# Side-chain swaps in a nanobody against a Gp6-like head-tail connector protein

The nanobody covered a mostly helical surface, together with an adjoining loop, on the Gp6-like head-tail connector protein from Eubacteriales. All structures and binding effects described here were computed, and none was measured.

Target sequence: MELKELKSRVRVKADTADEEIKGLVAACESDMRMRGIYGTEADPLYAQAIVLYCKANYGYDDNTERFREAYESLRDSMALSGDYSLGVMGYGG

Starting nanobody: QLQLVESGGGLVQAGGSMRLSCAASRNIDYSIVGWHRQAPGKQRELVAKILKSYTDYADSVKGRFTISRDNTKNTVYLQMNSLKVEDTAVYYCAAYDVFDVERYWGQGTQVTVSS

Predicted complex (target, then binder):
Amino acid sequence: MELKELKSRVRVKADTADEEIKGLVAACESDMRMRGIYGTEADPLYAQAIVLYCKANYGYDDNTERFREAYESLRDSMALSGDYSLGVMGYGG
Amino acid sequence: QLQLVESGGGLVQAGGSMRLSCAASRNIDYSIVGWHRQAPGKQRELVAKILKSYTDYADSVKGRFTISRDNTKNTVYLQMNSLKVEDTAVYYCAAYDVFDVERYWGQGTQVTVSS
Repeated sequence: MELKELKSRVRVKADTADEEIKGLVAACESDMRMRGIYGTEADPLYAQAIVLYCKANYGYDDNTERFREAYESLRDSMALSGDYSLGVMGYGG
Repeated sequence: QLQLVESGGGLVQAGGSMRLSCAASRNIDYSIVGWHRQAPGKQRELVAKILKSYTDYADSVKGRFTISRDNTKNTVYLQMNSLKVEDTAVYYCAAYDVFDVERYWGQGTQVTVSS
């Protein structure tokens, strides 16, 4: 998923936010990898996990807890599957 | 808006089997769909959940209950085998749509297991 598309889905317009958004993507992927989730934004659920993480951690609105809960629910379900494991994603590439 | 309609509940003897259905009013392919239950005087508990082909179960039902889905019918099932009196509860279907970030509940179906 391109940075421009991610910013649109998160509702962030400013170019000055780019480095913060990139940092949040890296943090999200690190959090997922700690739980054995390896994937790419070509998978809609993987892409949505990144969007939810960014929404939960960027900005100061009343919805951050709601987005955090959605992210954690999606992440935990993905972790249970094995479909995103290093063996599957690394070998299937 | 997503509507969920449970069916298949009723009275069954201990050791028996029952299948619950949860029909969705729209596509739920990317939703986390779960069955929850609430016995009188107890807290609602997650029984089983499914995302795509990924399933998980509460320890109390592992090996006895199976969650499955039919994407062509937008329907999720709970097959309950070797039923016990302690399985008696109202069973609720829930769908968590991770794109609109909304949780949707059915109205519940009563399952009563008699000894």

Residues are numbered sequentially along each chain, without an antibody numbering scheme. Each step was built on and compared with the reference, the best design up to that point. Swaps were carried forward only when they improved on it.

## 1. Position 54

Binder Y54, in CDR2, lay against target S81 and was swapped to G. The predicted effect was strongly negative. No reliable pose emerged, suggesting that this design depended on the side chain's contact or its restraint of the loop.

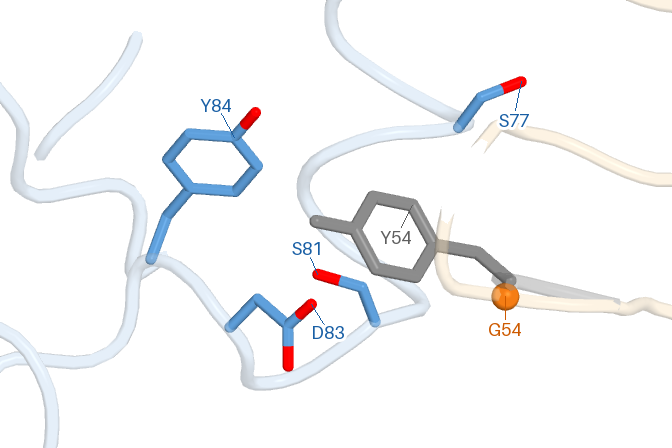
Y to G at position 54, overlaid on the reference pose, with the old side chain gray, the new residue orange and target S77, S81, D83 and Y84 blue. Each close-up shows one of several predicted models, with close polar atoms joined by dashes; the discussion ignores those that don't recur across predictions.

## 2. Position 51

L to I at position 51 altered a CDR2 residue touching target L45 and S77. The swap had a negative predicted effect and left the pose uncertain. Branching nearer the backbone may have spoiled the fit.

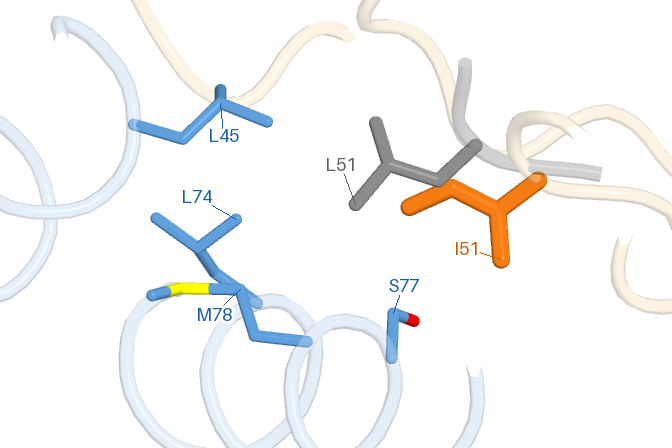
L to I at position 51, with target L45, L74, S77 and M78.

## 3. Positions 99 and 101

In CDR3, F99 and V101 both became Y. F99 had touched target P44, L45 and Q48, while V101 met R66 and F67 and hydrogen-bonded to R66 through its backbone. The predicted effect was strongly negative, with no dependable pose. Added bulk or polarity at either site could have been responsible.

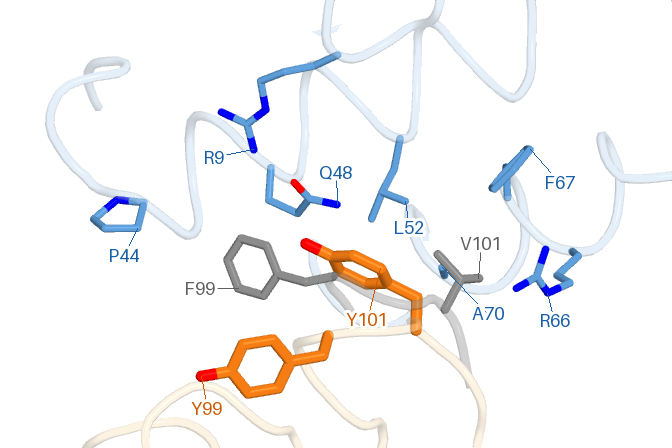
Y at positions 99 and 101, overlaid on the reference pose near target P44, Q48, R66 and F67.

## 4. Position 101

V to S at position 101 placed a small polar group where valine had met target R66 and F67. This was strongly negative in the prediction. The complex could not be modelled confidently, probably because nonpolar packing was lost.

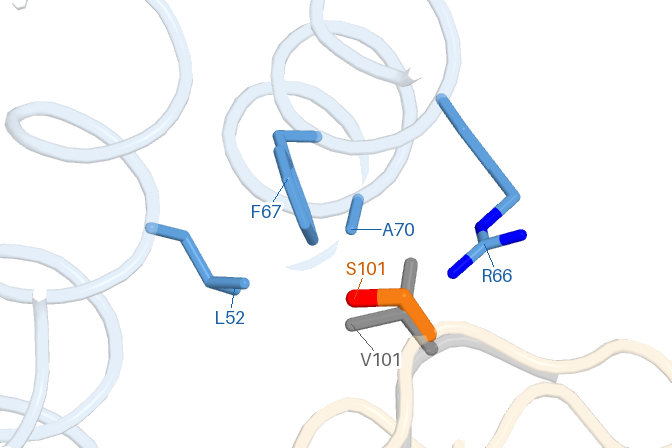
V to S at position 101, with target L52, R66, F67 and A70.

## 5. Position 98

V98 in CDR3, which touched target L74 and made a backbone hydrogen bond to Q48, became N. A large negative effect was predicted, without a settled pose. A polar amide likely suited the neighboring leucine poorly.

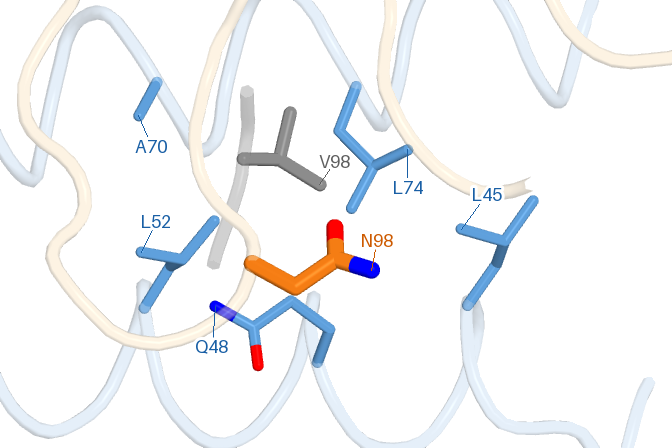
V to N at position 98, with target L45, Q48 and L74.

## 6. Position 54

Y to H at position 54 exchanged the ring resting on target S81. The predicted effect was positive, and H54 entered the reference. Histidine kept that contact, hydrogen-bonded to S81 and reached target D83. Its smaller, polar ring plausibly matched this polar loop better.

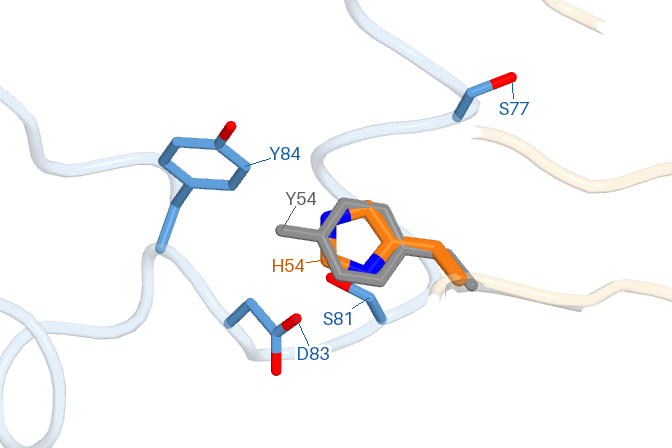
Y to H at position 54, with target S77, S81, D83 and Y84.

## 7. Position 31

S to F at position 31 changed a CDR1 residue with no consistent target contact. Its predicted effect was positive, so F31 was retained. Phenylalanine made no lasting contact either, leaving the gain unexplained.

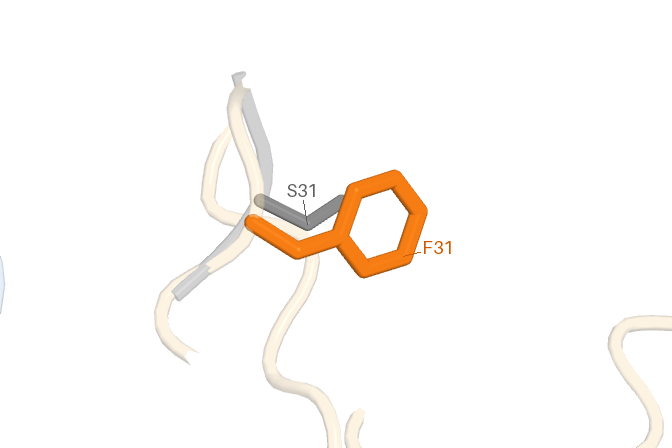
S to F at position 31, with no target residue near enough to draw.

## 8. Position 49

CDR2 residue K49, which grazed target S77 and L80, was swapped to V. The predicted effect was about neutral, and K49 stayed. Valine had no regular partner on the target, consistent with a peripheral position.

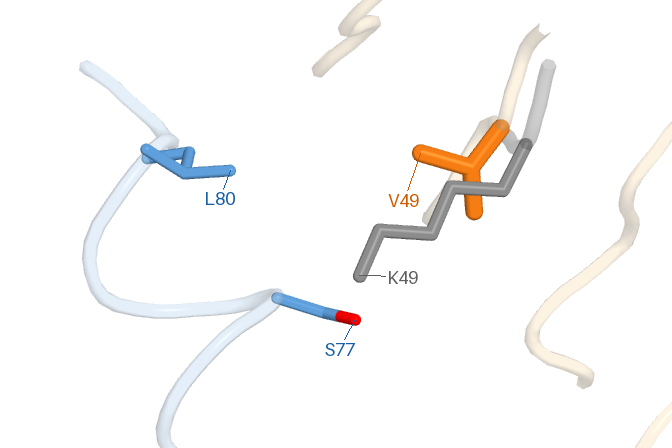
K to V at position 49, with target S77 and L80.

## 9. Positions 32 and 98

This step combined I to Q at position 32, in CDR1, with V to Y at position 98. The old side chains had touched target S73 and L74, respectively. Together the swaps were roughly neutral in the prediction, and neither was kept.

Q32 hydrogen-bonded to target S77, while Y98 preserved valine's contacts and added packing and a hydrogen bond with S73. Binder K52 gained a salt bridge to target D43, and binder H54 reached L80. However, binder Y96 lost target S73, and binder F99 lost L45. The gains and losses may have cancelled.

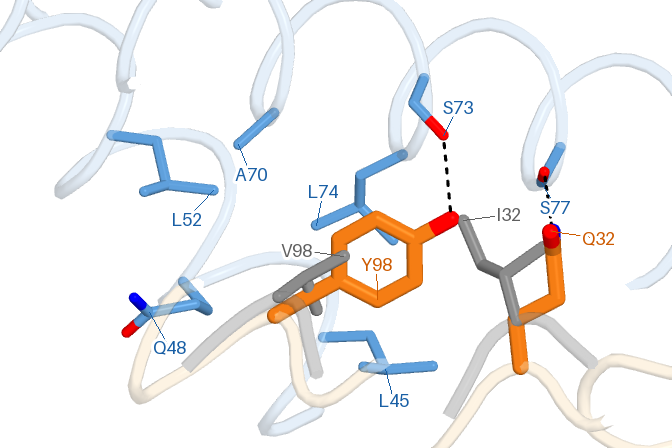
I to Q at position 32 and V to Y at position 98, with target Q48, S73, L74 and S77.

## 10. Position 51

Binder L51, set against target L45 and S77, became Y. The predicted effect was strongly negative. No trustworthy pose was found, perhaps because the ring was too large for the space.

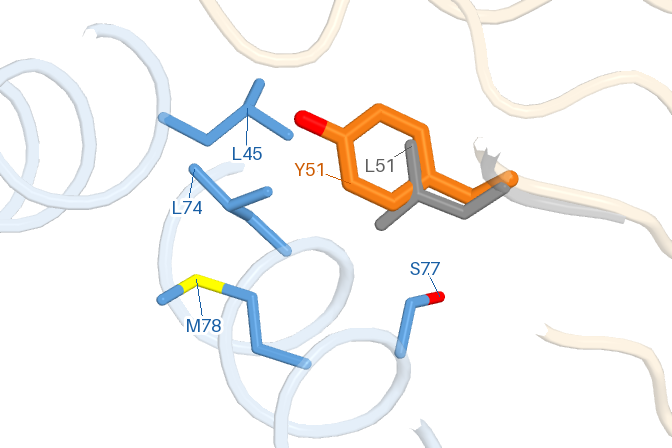
L to Y at position 51, overlaid on the reference pose near target L45, S77 and M78.

## 11. Position 32

I to V at position 32 removed one carbon from the side chain touching target S73. The prediction showed a large negative effect and an uncertain pose. Since glutamine had been tolerated alongside Y98, reach may have mattered more than hydrophobicity.

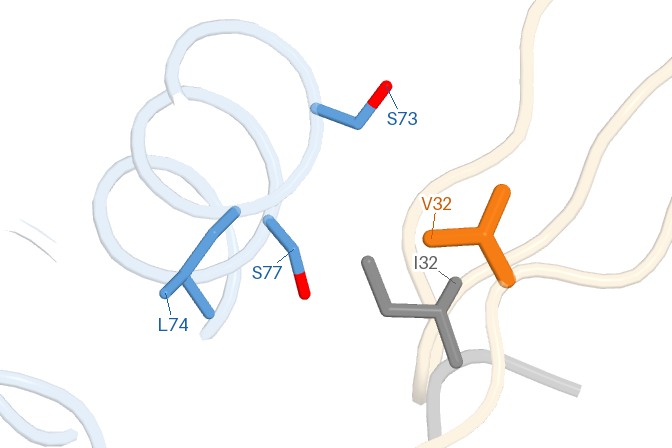
I to V at position 32, with target S73, L74 and S77.

## 12. Position 101

V to S at position 101 was repeated with F31 and H54 present, where valine touched target R66, F67 and A70. The predicted effect was again strongly negative. The binder could not be placed reliably, reinforcing the likely need for a nonpolar side chain.

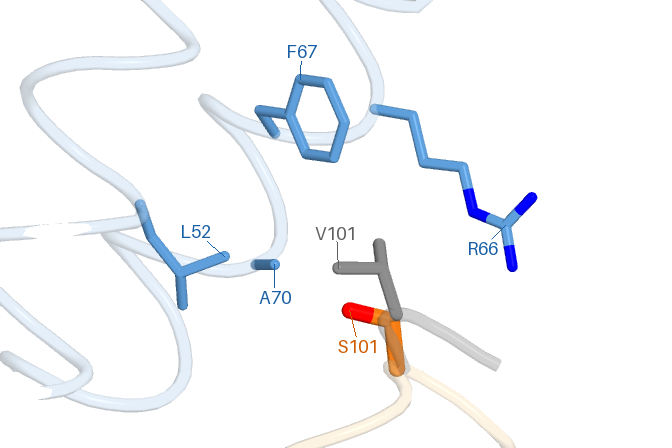
V to S at position 101, beside target L52, R66, F67 and A70.

## 13. Positions 54 and 101

H to G at position 54 accompanied V to I at position 101. Histidine had packed against and hydrogen-bonded to target S81 and D83, while valine had met R66, F67 and A70. The pair had a positive predicted effect and joined the reference.

I101 kept valine's contacts, reached target L52 and made a backbone hydrogen bond to R66. G54 only brushed target L80 and S81, but binder L51 now touched M78, binder K52 touched D83, and binder S53 hydrogen-bonded to S81. Fuller packing and a resettled CDR2 may explain why glycine fared differently than in step 1, although neither swap was isolated in this background.

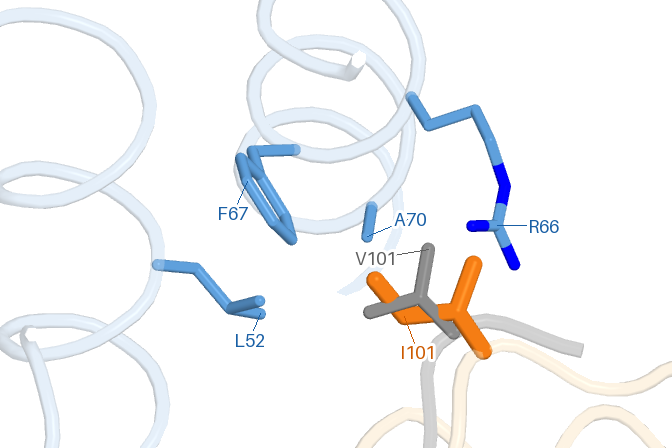
V to I at position 101, with target L52, R66, F67 and A70.

## 14. Positions 51 and 101

Binder L51, touching target L45, S77 and M78, became Y, and binder I101, touching L52, R66, F67 and A70, became W. A strongly negative effect was predicted, with no credible pose. Crowding was a likely cause, though Y51 had already been harmful alone, so tryptophan's share was unclear.

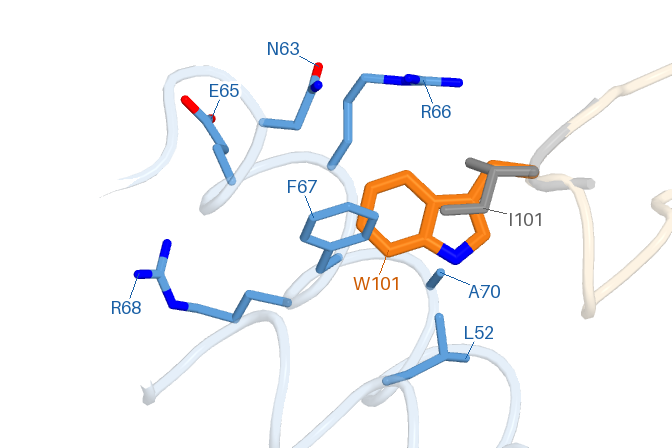
I to W at position 101, overlaid on the reference pose near target L52, R66, F67 and A70.

## 15. Position 98

V to M at position 98 lengthened the side chain beside target L74. The predicted effect was strongly negative, and the pose was unresolved. Size alone seemed an insufficient explanation, because tyrosine had been accommodated with Q32. Methionine's flexibility may have contributed.

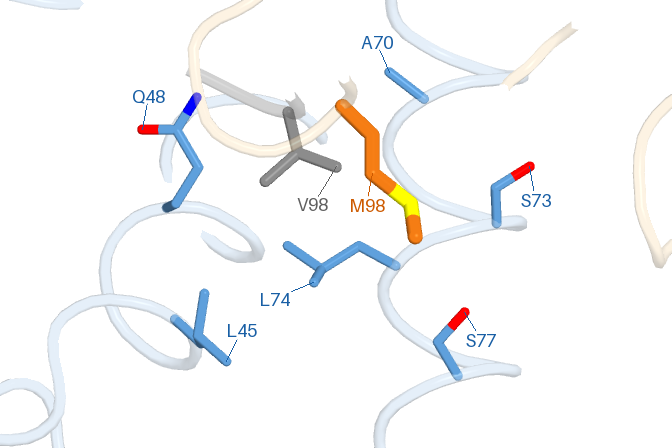
V to M at position 98, with target Q48, S73 and L74.

## 16. Positions 53 and 54

S to T at position 53 was paired with G to H at position 54. In CDR2, serine had hydrogen-bonded to target S81, D83 and the G82 backbone, while glycine skimmed L80 and S81. Their combined predicted effect was negative. H54 packed against L80 and S81 and hydrogen-bonded to the L80 backbone, but T53 scarcely reached D83. Losing serine's bonds probably outweighed the new contacts.

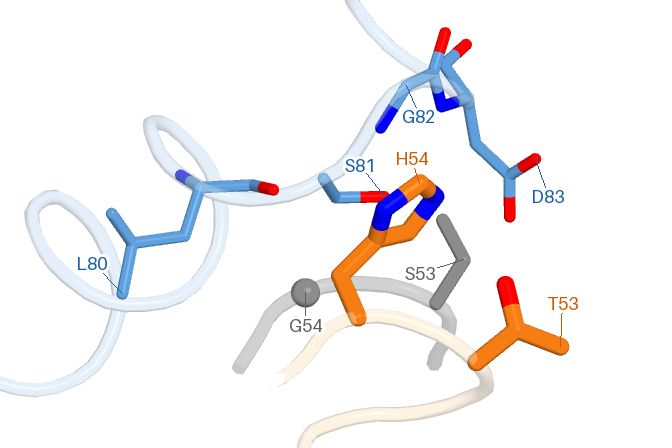
S to T at position 53 and G to H at position 54, with target L80, S81, G82 and D83.

## 17. Position 99

Binder F99, whose ring lay on target P44, L45 and Q48, was swapped to S. The effect was predicted to be strongly negative. No convincing pose remained, presumably because serine could not cover this largely nonpolar patch.

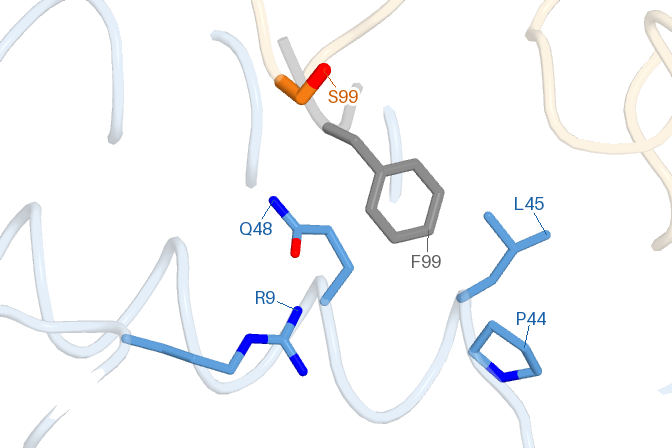
F to S at position 99, overlaid on the reference pose near target R9, P44, L45 and Q48.

## 18. Positions 96 and 101

Y to F at position 96, in CDR3, came with I to V at position 101. Tyrosine had touched target A70 and S73, and isoleucine had touched L52, R66, F67 and A70. The predicted effect was essentially neutral, leaving the reference unchanged. F96 lost S73 and V101 lost L52, but a salt bridge between binder E102 and target R66 may have compensated.

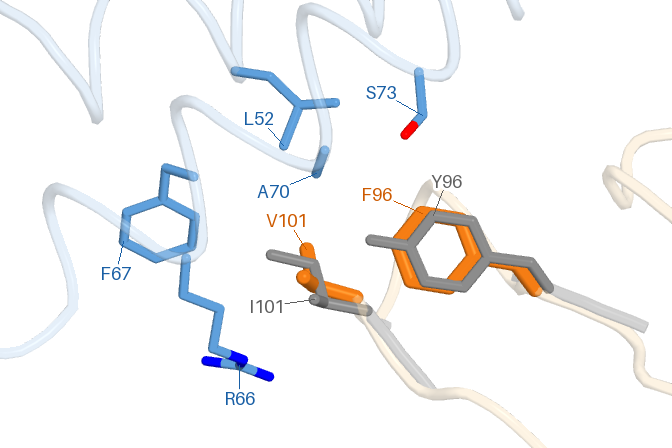
Y to F at position 96 and I to V at position 101, with target L52, R66, F67, A70 and S73.

## The best design

The design from step 13 ranked highest, differing from the start by F31, G54 and I101. It was predicted to be far better than the start, with moderate confidence in its modelled interface.

Final nanobody: QLQLVESGGGLVQAGGSMRLSCAASRNIDYFIVGWHRQAPGKQRELVAKILKSGTDYADSVKGRFTISRDNTKNTVYLQMNSLKVEDTAVYYCAAYDVFDIERYWGQGTQVTVSS

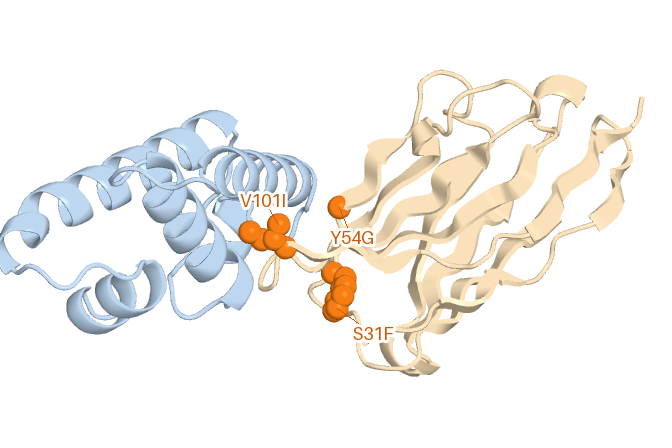
The whole final complex, with the target pale blue, the binder pale orange and side chains differing from the start as orange spheres.

## What the predictions favored

The predictions favored closely fitted nonpolar side chains against the target's helices. In CDR3, these were F99 on target P44 and L45, V98 on L74, and I or V at position 101 on R66, F67 and A70, supported by backbone hydrogen bonds to target Q48 and R66. Binder L51 and I32 extended the packing across target L45, S73, S77 and M78.

At the target's loop from S81 to D83, hydrogen bonding was favored, supplied by binder H54 or, in the best design, by S53 beside G54. Binder F31 helped for reasons the contacts did not reveal.

The predictions argued against serine at binder positions 99 and 101, asparagine or methionine at 98, valine at 32, and isoleucine or tyrosine at 51. Large aromatics at 101, and threonine at 53, were also disfavored, though they were tested only alongside other swaps.